The target is a DUF4406 domain-containing protein from Eubacteriales.

Target sequence: MTQTKGVVYLAGPISSNLDGYQREFSIARELVRGAGYTTVDSTFLPLGLKENDYMRISLAVLEAADTVVALKGWTHSQGAQIEWAYAQRTGKRRLTLAQFCEENNILNAPEDTEVGKREKAG

Starting minibinder sequence: SEEEEALENLRKLVDYIKEMGKDDKNIREVLKDLLQEHAKEYLKQDFSEETKKEVKELKKEGMEIINQ

This is the structural model for those sequences.
């Protein structure tokens, strides 16, 4: 049976970073999945949901994870702050992405995401 | 402004308590703690007296929902 090391919820700004959040979550997914984990996050949700429904669904997605990894800028995102505090109260591990990479010896992680872009353009 | 952002953040927390807090103790406690922490921090800021009054009113509103 194929199993991952666990399930990581990615917590980060979306509404305050509409121009860049897809890239930031994509980078985090590659790093965390590359370390052998399953990732979940809320970026699959369509635009147009009520904020309360977004938050309720996001907390339900978070329930499936045993660890929260916080992305750049999370301290300025109310949604990510709620997720972080919820993880604390429900006994989940909490790391920043930098801490995650250090803990998992991500010496094999891509040094620069632009390498992938150049290869695709080329 | 920082004052308008602070009030909007508190209003969102009160709304989350109204919509999500009654059915799950963990969610209710998280939202209650954040409301108290943010209100406490905002009352330390150099905000207008009118804004500080609104912060106190929003905190009270949210906490009273939780007490039911």
């Amino acid at each position: 049976m194929t199993q991952t090391k666990g399930v990581v919820y990615l917590a980060g700004p979306i509404s305050s970073n509409l121009d860049g959040y897809q890239r930031e979550f994509s980078i985090a997914r590659e790093l965390v999945r590359g370390a052998g984990y399953t990732t979940v996050d809320s970026t699959f949700l369509p635009l147009g949901l009520k904020e309360n429904d977004y938050m309720r669904i996001s907390l339900a997605v978070l329930e499936a994870a045993d660890t929260v990894v916080a992305l750049k800028g999370w301290t300025h995102s109310q949604g990510a702050q709620i997720e972080w505090a919820y993880a604390q109260r429900t006994g989940k591990r909490r790391l920043t992405l930098a801490q995650f990479c250090e803990e998992n010896n991500i010496l094999n992680a891509p040094e620069d995401t632009e390498v992938g872009k150049r290869e695709k353009a080329g | 402004s920082e004052e308008e952002e602070a009030l909007e953040n508190l209003r969102k927390l009160v709304d989350y308590i109204k919509e999500m807090g009654k059915d799950d103790k963990n969610i209710r406690e998280v939202l209650k703690d954040l409301l108290q922490e943010h209100a406490k921090e905002y009352l330390k800021q150099d905000f207008s007296e009118e804004t500080k009054k609104e912060v106190k009113e929003l905190k009270k509103e949210g906490m009273e929902i939780i007490n039911q």

All structures and binding changes described here are computational predictions, not measurements.

## Step 1: D33->E

With D33->E, the binder is predicted to hold the target about as tightly as the reference, meaning the best design so far, here the starting sequence. Either acid at this helix 2 position forms a salt bridge with target R89, so the extra methylene appears tolerated. Small shifts elsewhere include loss of the salt bridge between binder K12 and target E51. The edit is not kept.

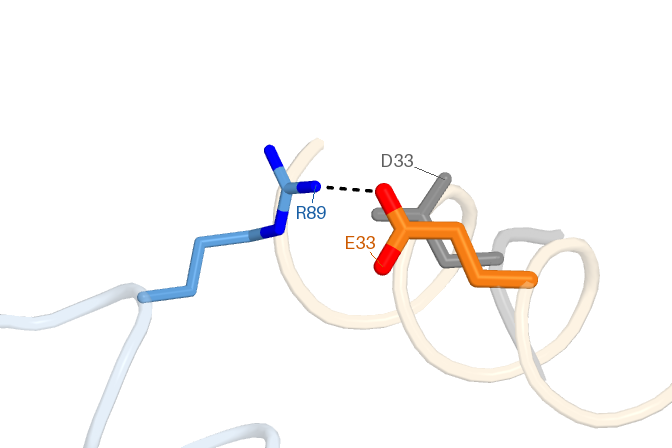
Binder D33->E beside target R89, with the old side chain gray, the new one orange and target residues blue. These views use one predicted model apiece and draw its polar contacts as dashes; the text follows the consensus of the predictions, so the two can differ.

## Step 2: H38->V

For this binder, H38->V hinders predicted binding. H38, on helix 2, hydrogen-bonds to target Q81, which a valine side chain cannot do. That loss may contribute, but the variant cannot be placed reliably on the target. H38 stays.

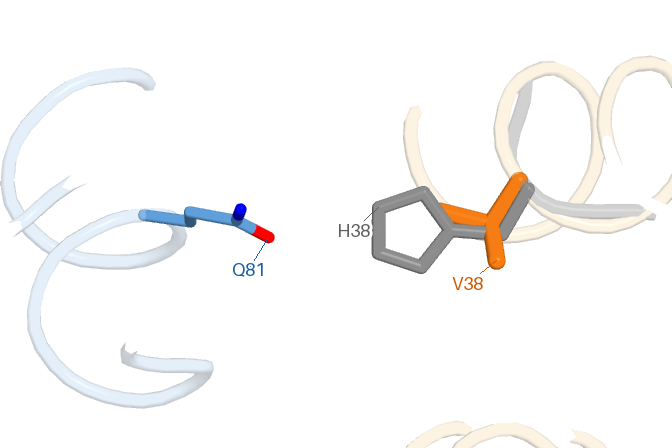
Binder H38->V near target Q81, with the variant laid onto the earlier design's pose.

## Step 3: V30->I

Relative to the reference, V30->I seems to disfavor complex formation in the model. V30, on helix 2, nestles against target A85, Y86 and R89. There may be too little room for a larger branched side chain, although the variant's binding geometry is too uncertain to confirm this. V30 is retained.

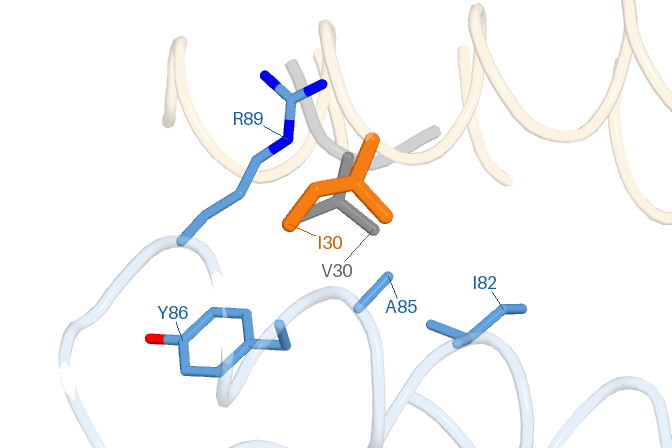
Binder V30->I with target I82, A85, Y86 and R89.

## Step 4: Y16->F

Y16->F is predicted to tighten binding. The helix 1 ring keeps its contacts with target N52, M55 and I82 and adds E51. Elsewhere, binder D24 gains a hydrogen bond to target Y86, and binder V30 reaches target I82. Removing the hydroxyl plausibly lets the ring settle better against the nonpolar methionine and isoleucine. This variant becomes the reference.

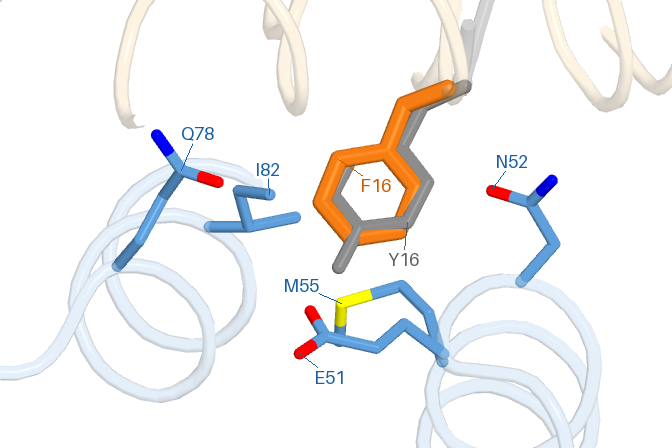
Binder Y16->F among target E51, N52, M55, Q78 and I82.

## Step 5: N9->Y

N9->Y strongly hinders modelled binding. N9, on helix 1, makes a backbone hydrogen bond with target Q78. The tyrosine variant has no dependable predicted placement, so contacts cannot explain the drop. The reference is unchanged.

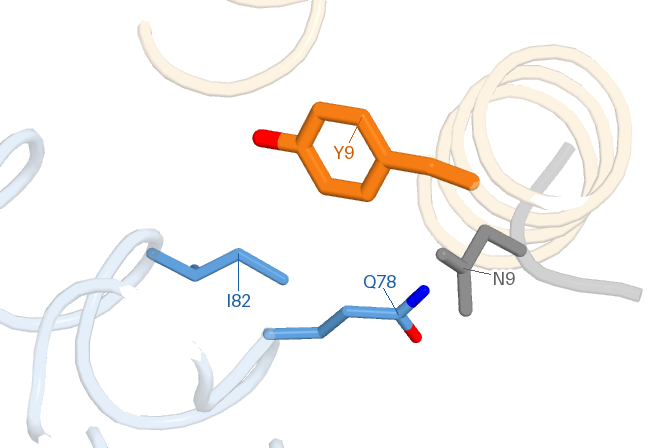
Binder N9->Y near target Q78 and I82.

## Step 6: N9->Y + E19->D

Relative to the reference, N9->Y + E19->D is predicted to favor complex formation. Y9 keeps the backbone hydrogen bond with target Q78, lies against Q78 and Q81, and hydrogen-bonds to Q81. Further along helix 1, the shorter D19 preserves the glutamate's contacts while adding a hydrogen bond to target N52 and a salt bridge with target R56. Since the tyrosine alone fares badly, its effect appears to depend on context. Both edits are carried forward.

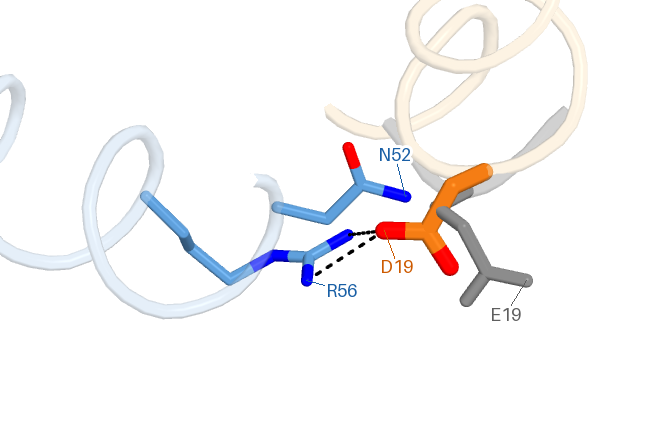
Binder E19->D with target N52 and R56.

## Step 7: D15->S

With D15->S, the binder is expected to bind far more loosely. D15, on helix 1, only grazes target N52, and the variant gives no trustworthy complex. So slight a contact does not account for so large a loss. The edit is dropped.

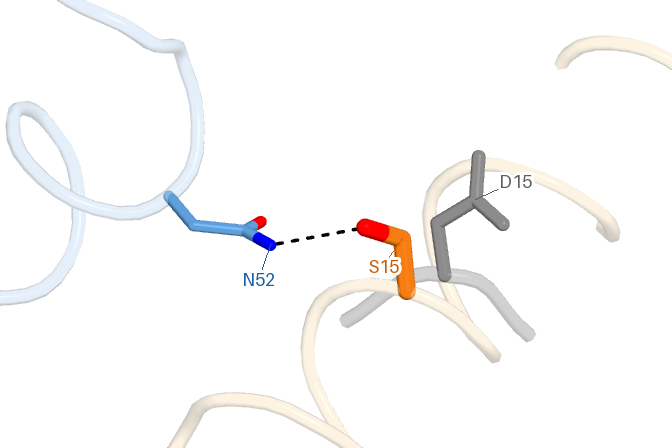
Binder D15->S beside target N52.

## Step 8: Y9->E + L13->F

For this binder, Y9->E + L13->F is computed to be binding-neutral. E9 retains the backbone hydrogen bond with target Q78 but gives up the tyrosine's packing and its hydrogen bond to target Q81. One helical turn away, F13 rests against target Q78 and I82, where leucine only brushed Q78. Gains and losses may offset each other, and neither edit is kept.

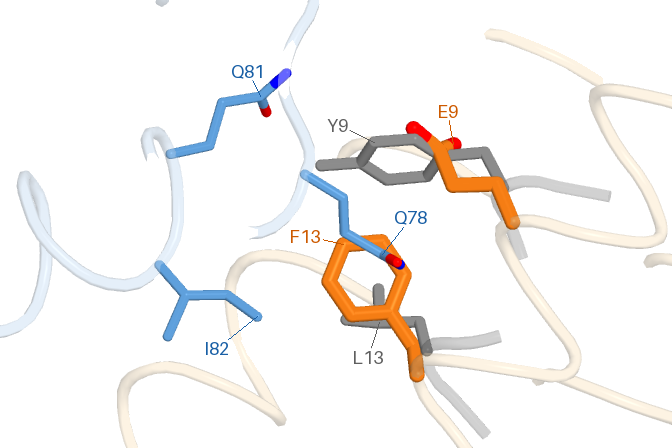
Binder Y9->E + L13->F with target Q78, Q81 and I82.

## Step 9: N26->D

Compared with the reference, N26->D seems to favor the modelled complex. This helix 2 residue still contacts target Y86 and T90, and now also meets R89 and forms a salt bridge with it. Aspartate has nearly the shape of asparagine, so placing a negative charge beside the arginine is the likely benefit. D26 is carried forward.

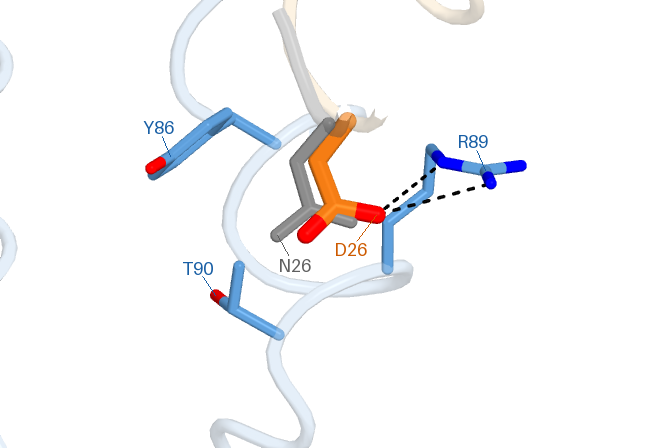
Binder N26->D with target Y86, R89 and T90.

## Step 10: F16->M

F16->M is predicted to loosen binding greatly. The phenylalanine spans target E51, N52, M55, Q78 and I82, whereas methionine reaches only E51 and I82. A narrow, flexible chain probably cannot cover the surface that a flat ring does, and new hydrogen bonds from binder D15 and D19 to target N52 do not compensate. F16 stays.

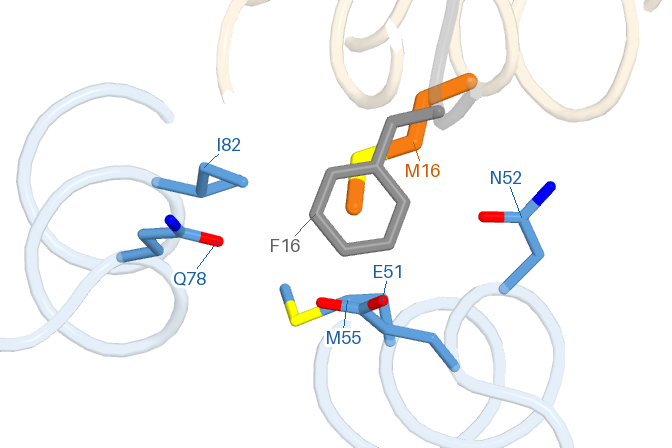
Binder F16->M among target E51, N52, M55, Q78 and I82.

## Step 11: K12->E + D26->G

K12->E + D26->G severely hinders predicted binding. The first edit reverses the charge of a helix 1 residue lying against target Q78. The second removes the side chain that pairs with target R89, and glycine may also destabilize helix 2. The variant's position is uncertain and the two effects cannot be separated. Both edits are discarded.

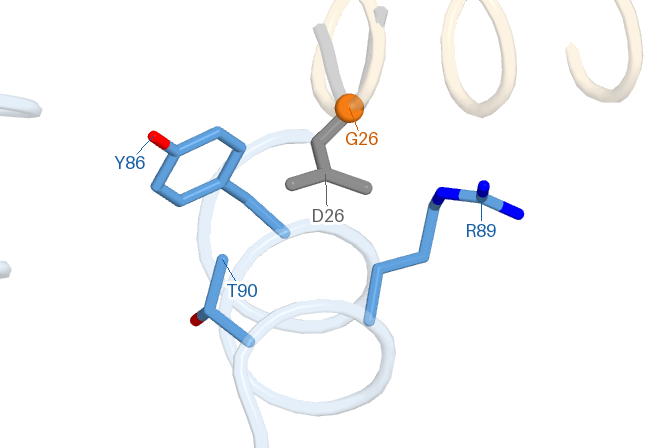
Binder D26->G near target Y86, R89 and T90, with the variant laid onto the earlier design's pose.

## Step 12: D24->N

Relative to the reference, D24->N is computed to disfavor complex formation strongly. D24, in the loop between helices 1 and 2, hydrogen-bonds to target Y86, while asparagine hardly reaches it. Other contacts also lapse, including that of binder V30 with target I82. The carboxylate is probably the better acceptor for the tyrosine hydroxyl and may help seat the loop. D24 is retained.

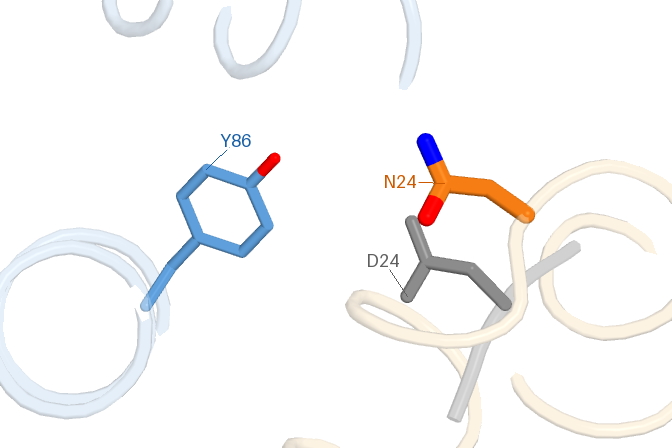
Binder D24->N beside target Y86.

## Step 13: L13->F

With L13->F alone, predicted binding is much weaker. As in step 8, the ring contacts target Q78 and I82, where leucine only skims Q78. Binder H38 gains a hydrogen bond to target Q81, while binder Y9 stops leaning on that residue. Added bulk may disturb the seating of helix 1, but the contacts do not clearly explain the size of the loss. The edit is not kept.

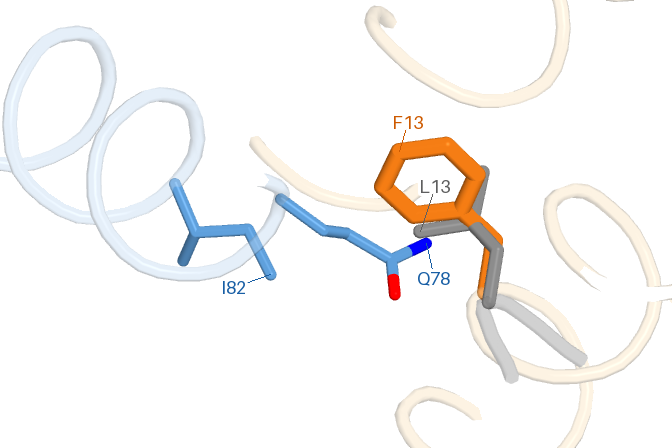
Binder L13->F with target Q78 and I82.

## Step 14: I27->L

For this binder, I27->L helps predicted binding. Both isomers sit against target L59 and Y86 from helix 2. Binder D24 gains packing against Y86, while target R56 loses a backbone hydrogen bond with binder D19 and a salt bridge with binder D23. Leucine's shape or greater helix propensity may be responsible, though the contacts leave this open. L27 enters the reference.

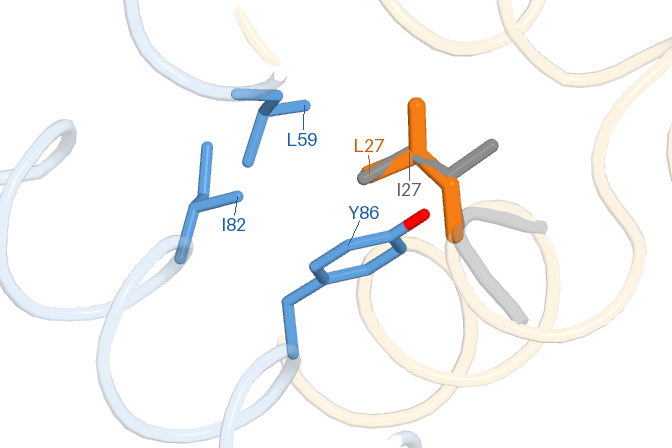
Binder I27->L with target L59, I82 and Y86.

## Step 15: F16->A

Against the reference, F16->A seems to disfavor the modelled complex heavily. The ring's contacts with target E51, N52, M55 and I82 shrink to a faint touch on N52. Binder D15 and M20 pick up contacts with N52, but these apparently cannot replace the lost nonpolar surface. As with methionine, the result points to a need for the ring, and F16 stays.

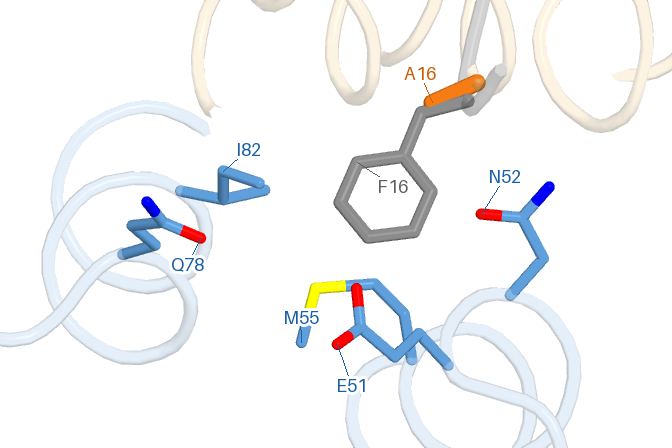
Binder F16->A among target E51, N52, M55, Q78 and I82.

## Step 16: D24->F + E29->T

D24->F + E29->T is expected to make binding far looser. F24 spreads over target R56, L59, A60 and Y86 but lacks the aspartate's hydrogen bond to Y86, and binder D26 loses contact with target Y86 and T90. On helix 2, T29 touches target R89 as the glutamate did. Disruption around the loop would fit step 12, but neither edit is isolated here. Both are dropped.

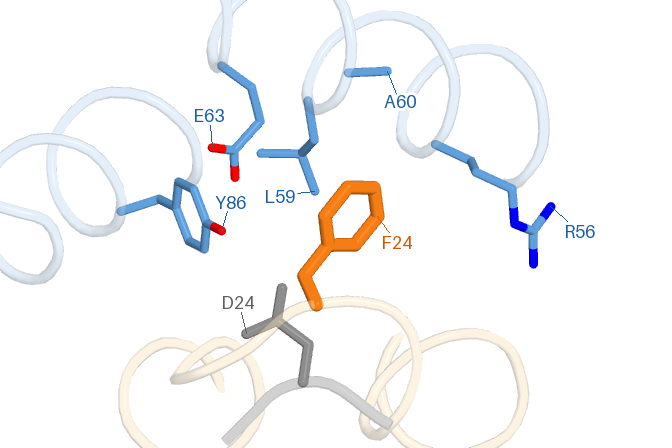
Binder D24->F with target R56, L59, A60, E63 and Y86.

## Step 17: L13->S + D15->S

L13->S + D15->S helps computed binding. S13 replaces leucine's packing against target Q78 with a hydrogen bond. S15 engages target N52 through side-chain and backbone hydrogen bonds, where aspartate made only marginal contact. Small hydroxyl side chains on helix 1 plausibly suit these two amides. However, D15->S alone fares very poorly on an earlier reference, so the gain can be assigned only to the pair in this setting. Both edits are carried forward.

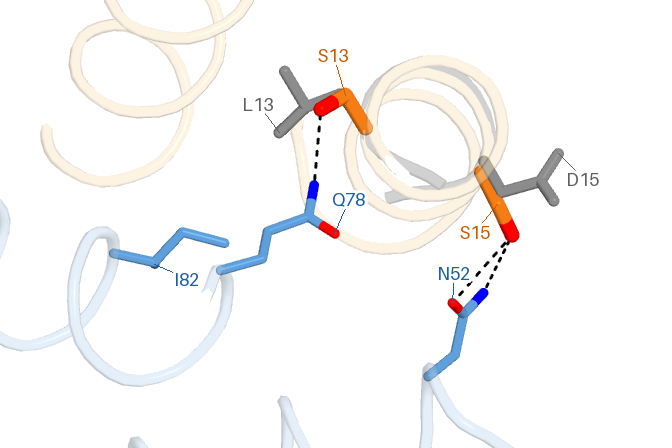
Binder L13->S + D15->S with target N52, Q78 and I82.

## Step 18: D24->F + L34->R

Relative to the reference, D24->F + L34->R is predicted to disfavor complex formation sharply. F24 again trades the hydrogen bond to target Y86 for broad packing, and binder D26 loses its salt bridge with target R89 and its contacts with Y86 and T90. On helix 2, R34 keeps leucine's contacts with target Q81 and I82 and hydrogen-bonds to Q81, but brings a charge beside the isoleucine. Either edit could contribute, and neither is kept.

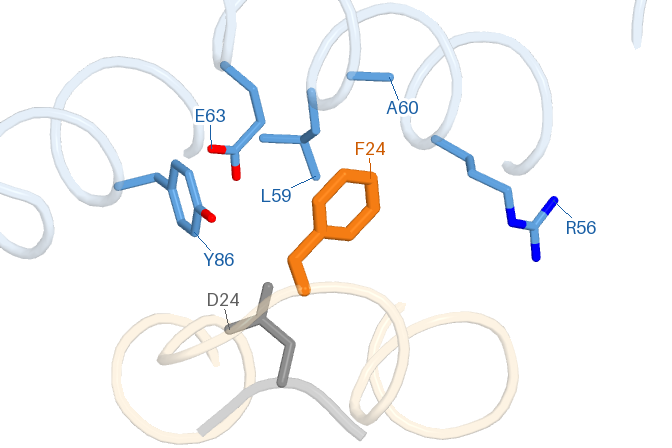
Binder D24->F alongside target R56, L59, A60, E63 and Y86.

## Step 19: D19->E

With D19->E, modelled binding is about as tight as in the reference. Both acids contact target N52 and form a salt bridge with target R56. E19 adds a hydrogen bond to N52 as binder S15 loses its backbone bond to that residue. The acid's length, which seemed important in step 6, appears to matter little in this background. D19 stays.

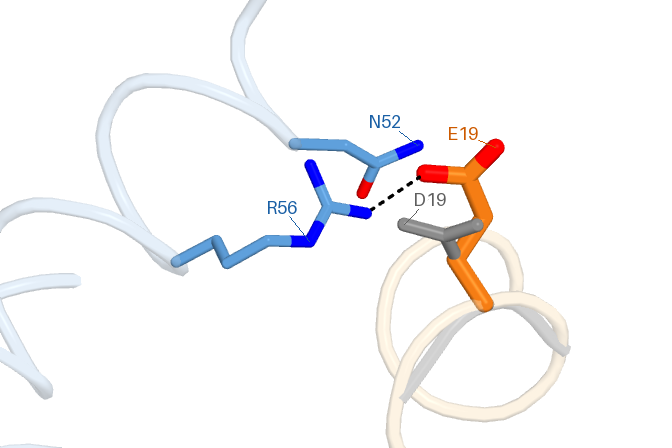
Binder D19->E with target N52 and R56.

## Final design and target preferences

The best design carries N9->Y + L13->S + D15->S + Y16->F + E19->D + N26->D + I27->L. It is predicted to bind far better than the starting sequence, and its interface is modelled with confidence.

Final sequence: SEEEEALEYLRKSVSFIKDMGKDDKDLREVLKDLLQEHAKEYLKQDFSEETKKEVKELKKEGMEIINQ

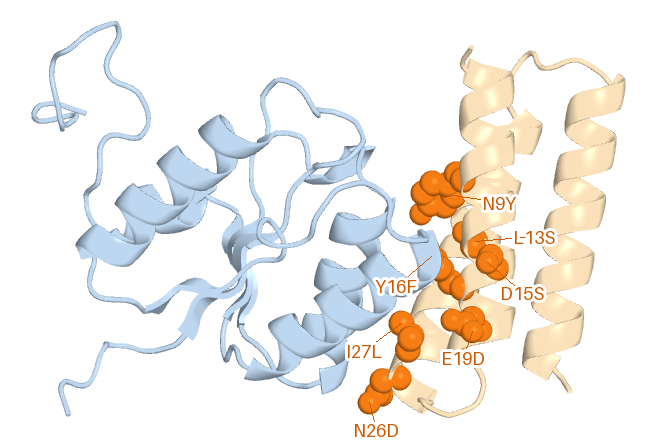
The whole final complex, with the target pale blue, the binder pale orange and side chains that differ from the start as orange spheres.

The predictions favor a nonpolar center built on phenylalanine at binder position 16, covering target M55 and I82. Leucine at 27 suits target L59 and Y86, and the compact valine at 30 fits beside target A85. Binder M20, L31 and L34 extend this surface, although none is tested alone.

Around that center, the predictions favor aspartate at binder 24 to hydrogen-bond with target Y86, aspartate at 26 to pair with target R89, and an acid at 19 facing target R56. Binder Y9, S13 and S15 supply hydrogen bonds to target Q81, Q78 and N52, respectively, but are supported only in combination with other edits.

The predictions argue against removing the ring at binder position 16, replacing D24 even with asparagine, or making the single edits L13->F, V30->I and H38->V. Designs with phenylalanine at 13 or 24 touch more target residues from those positions without improving predicted binding, which suggests that well-matched polar groups serve the rim of this site better than added bulk.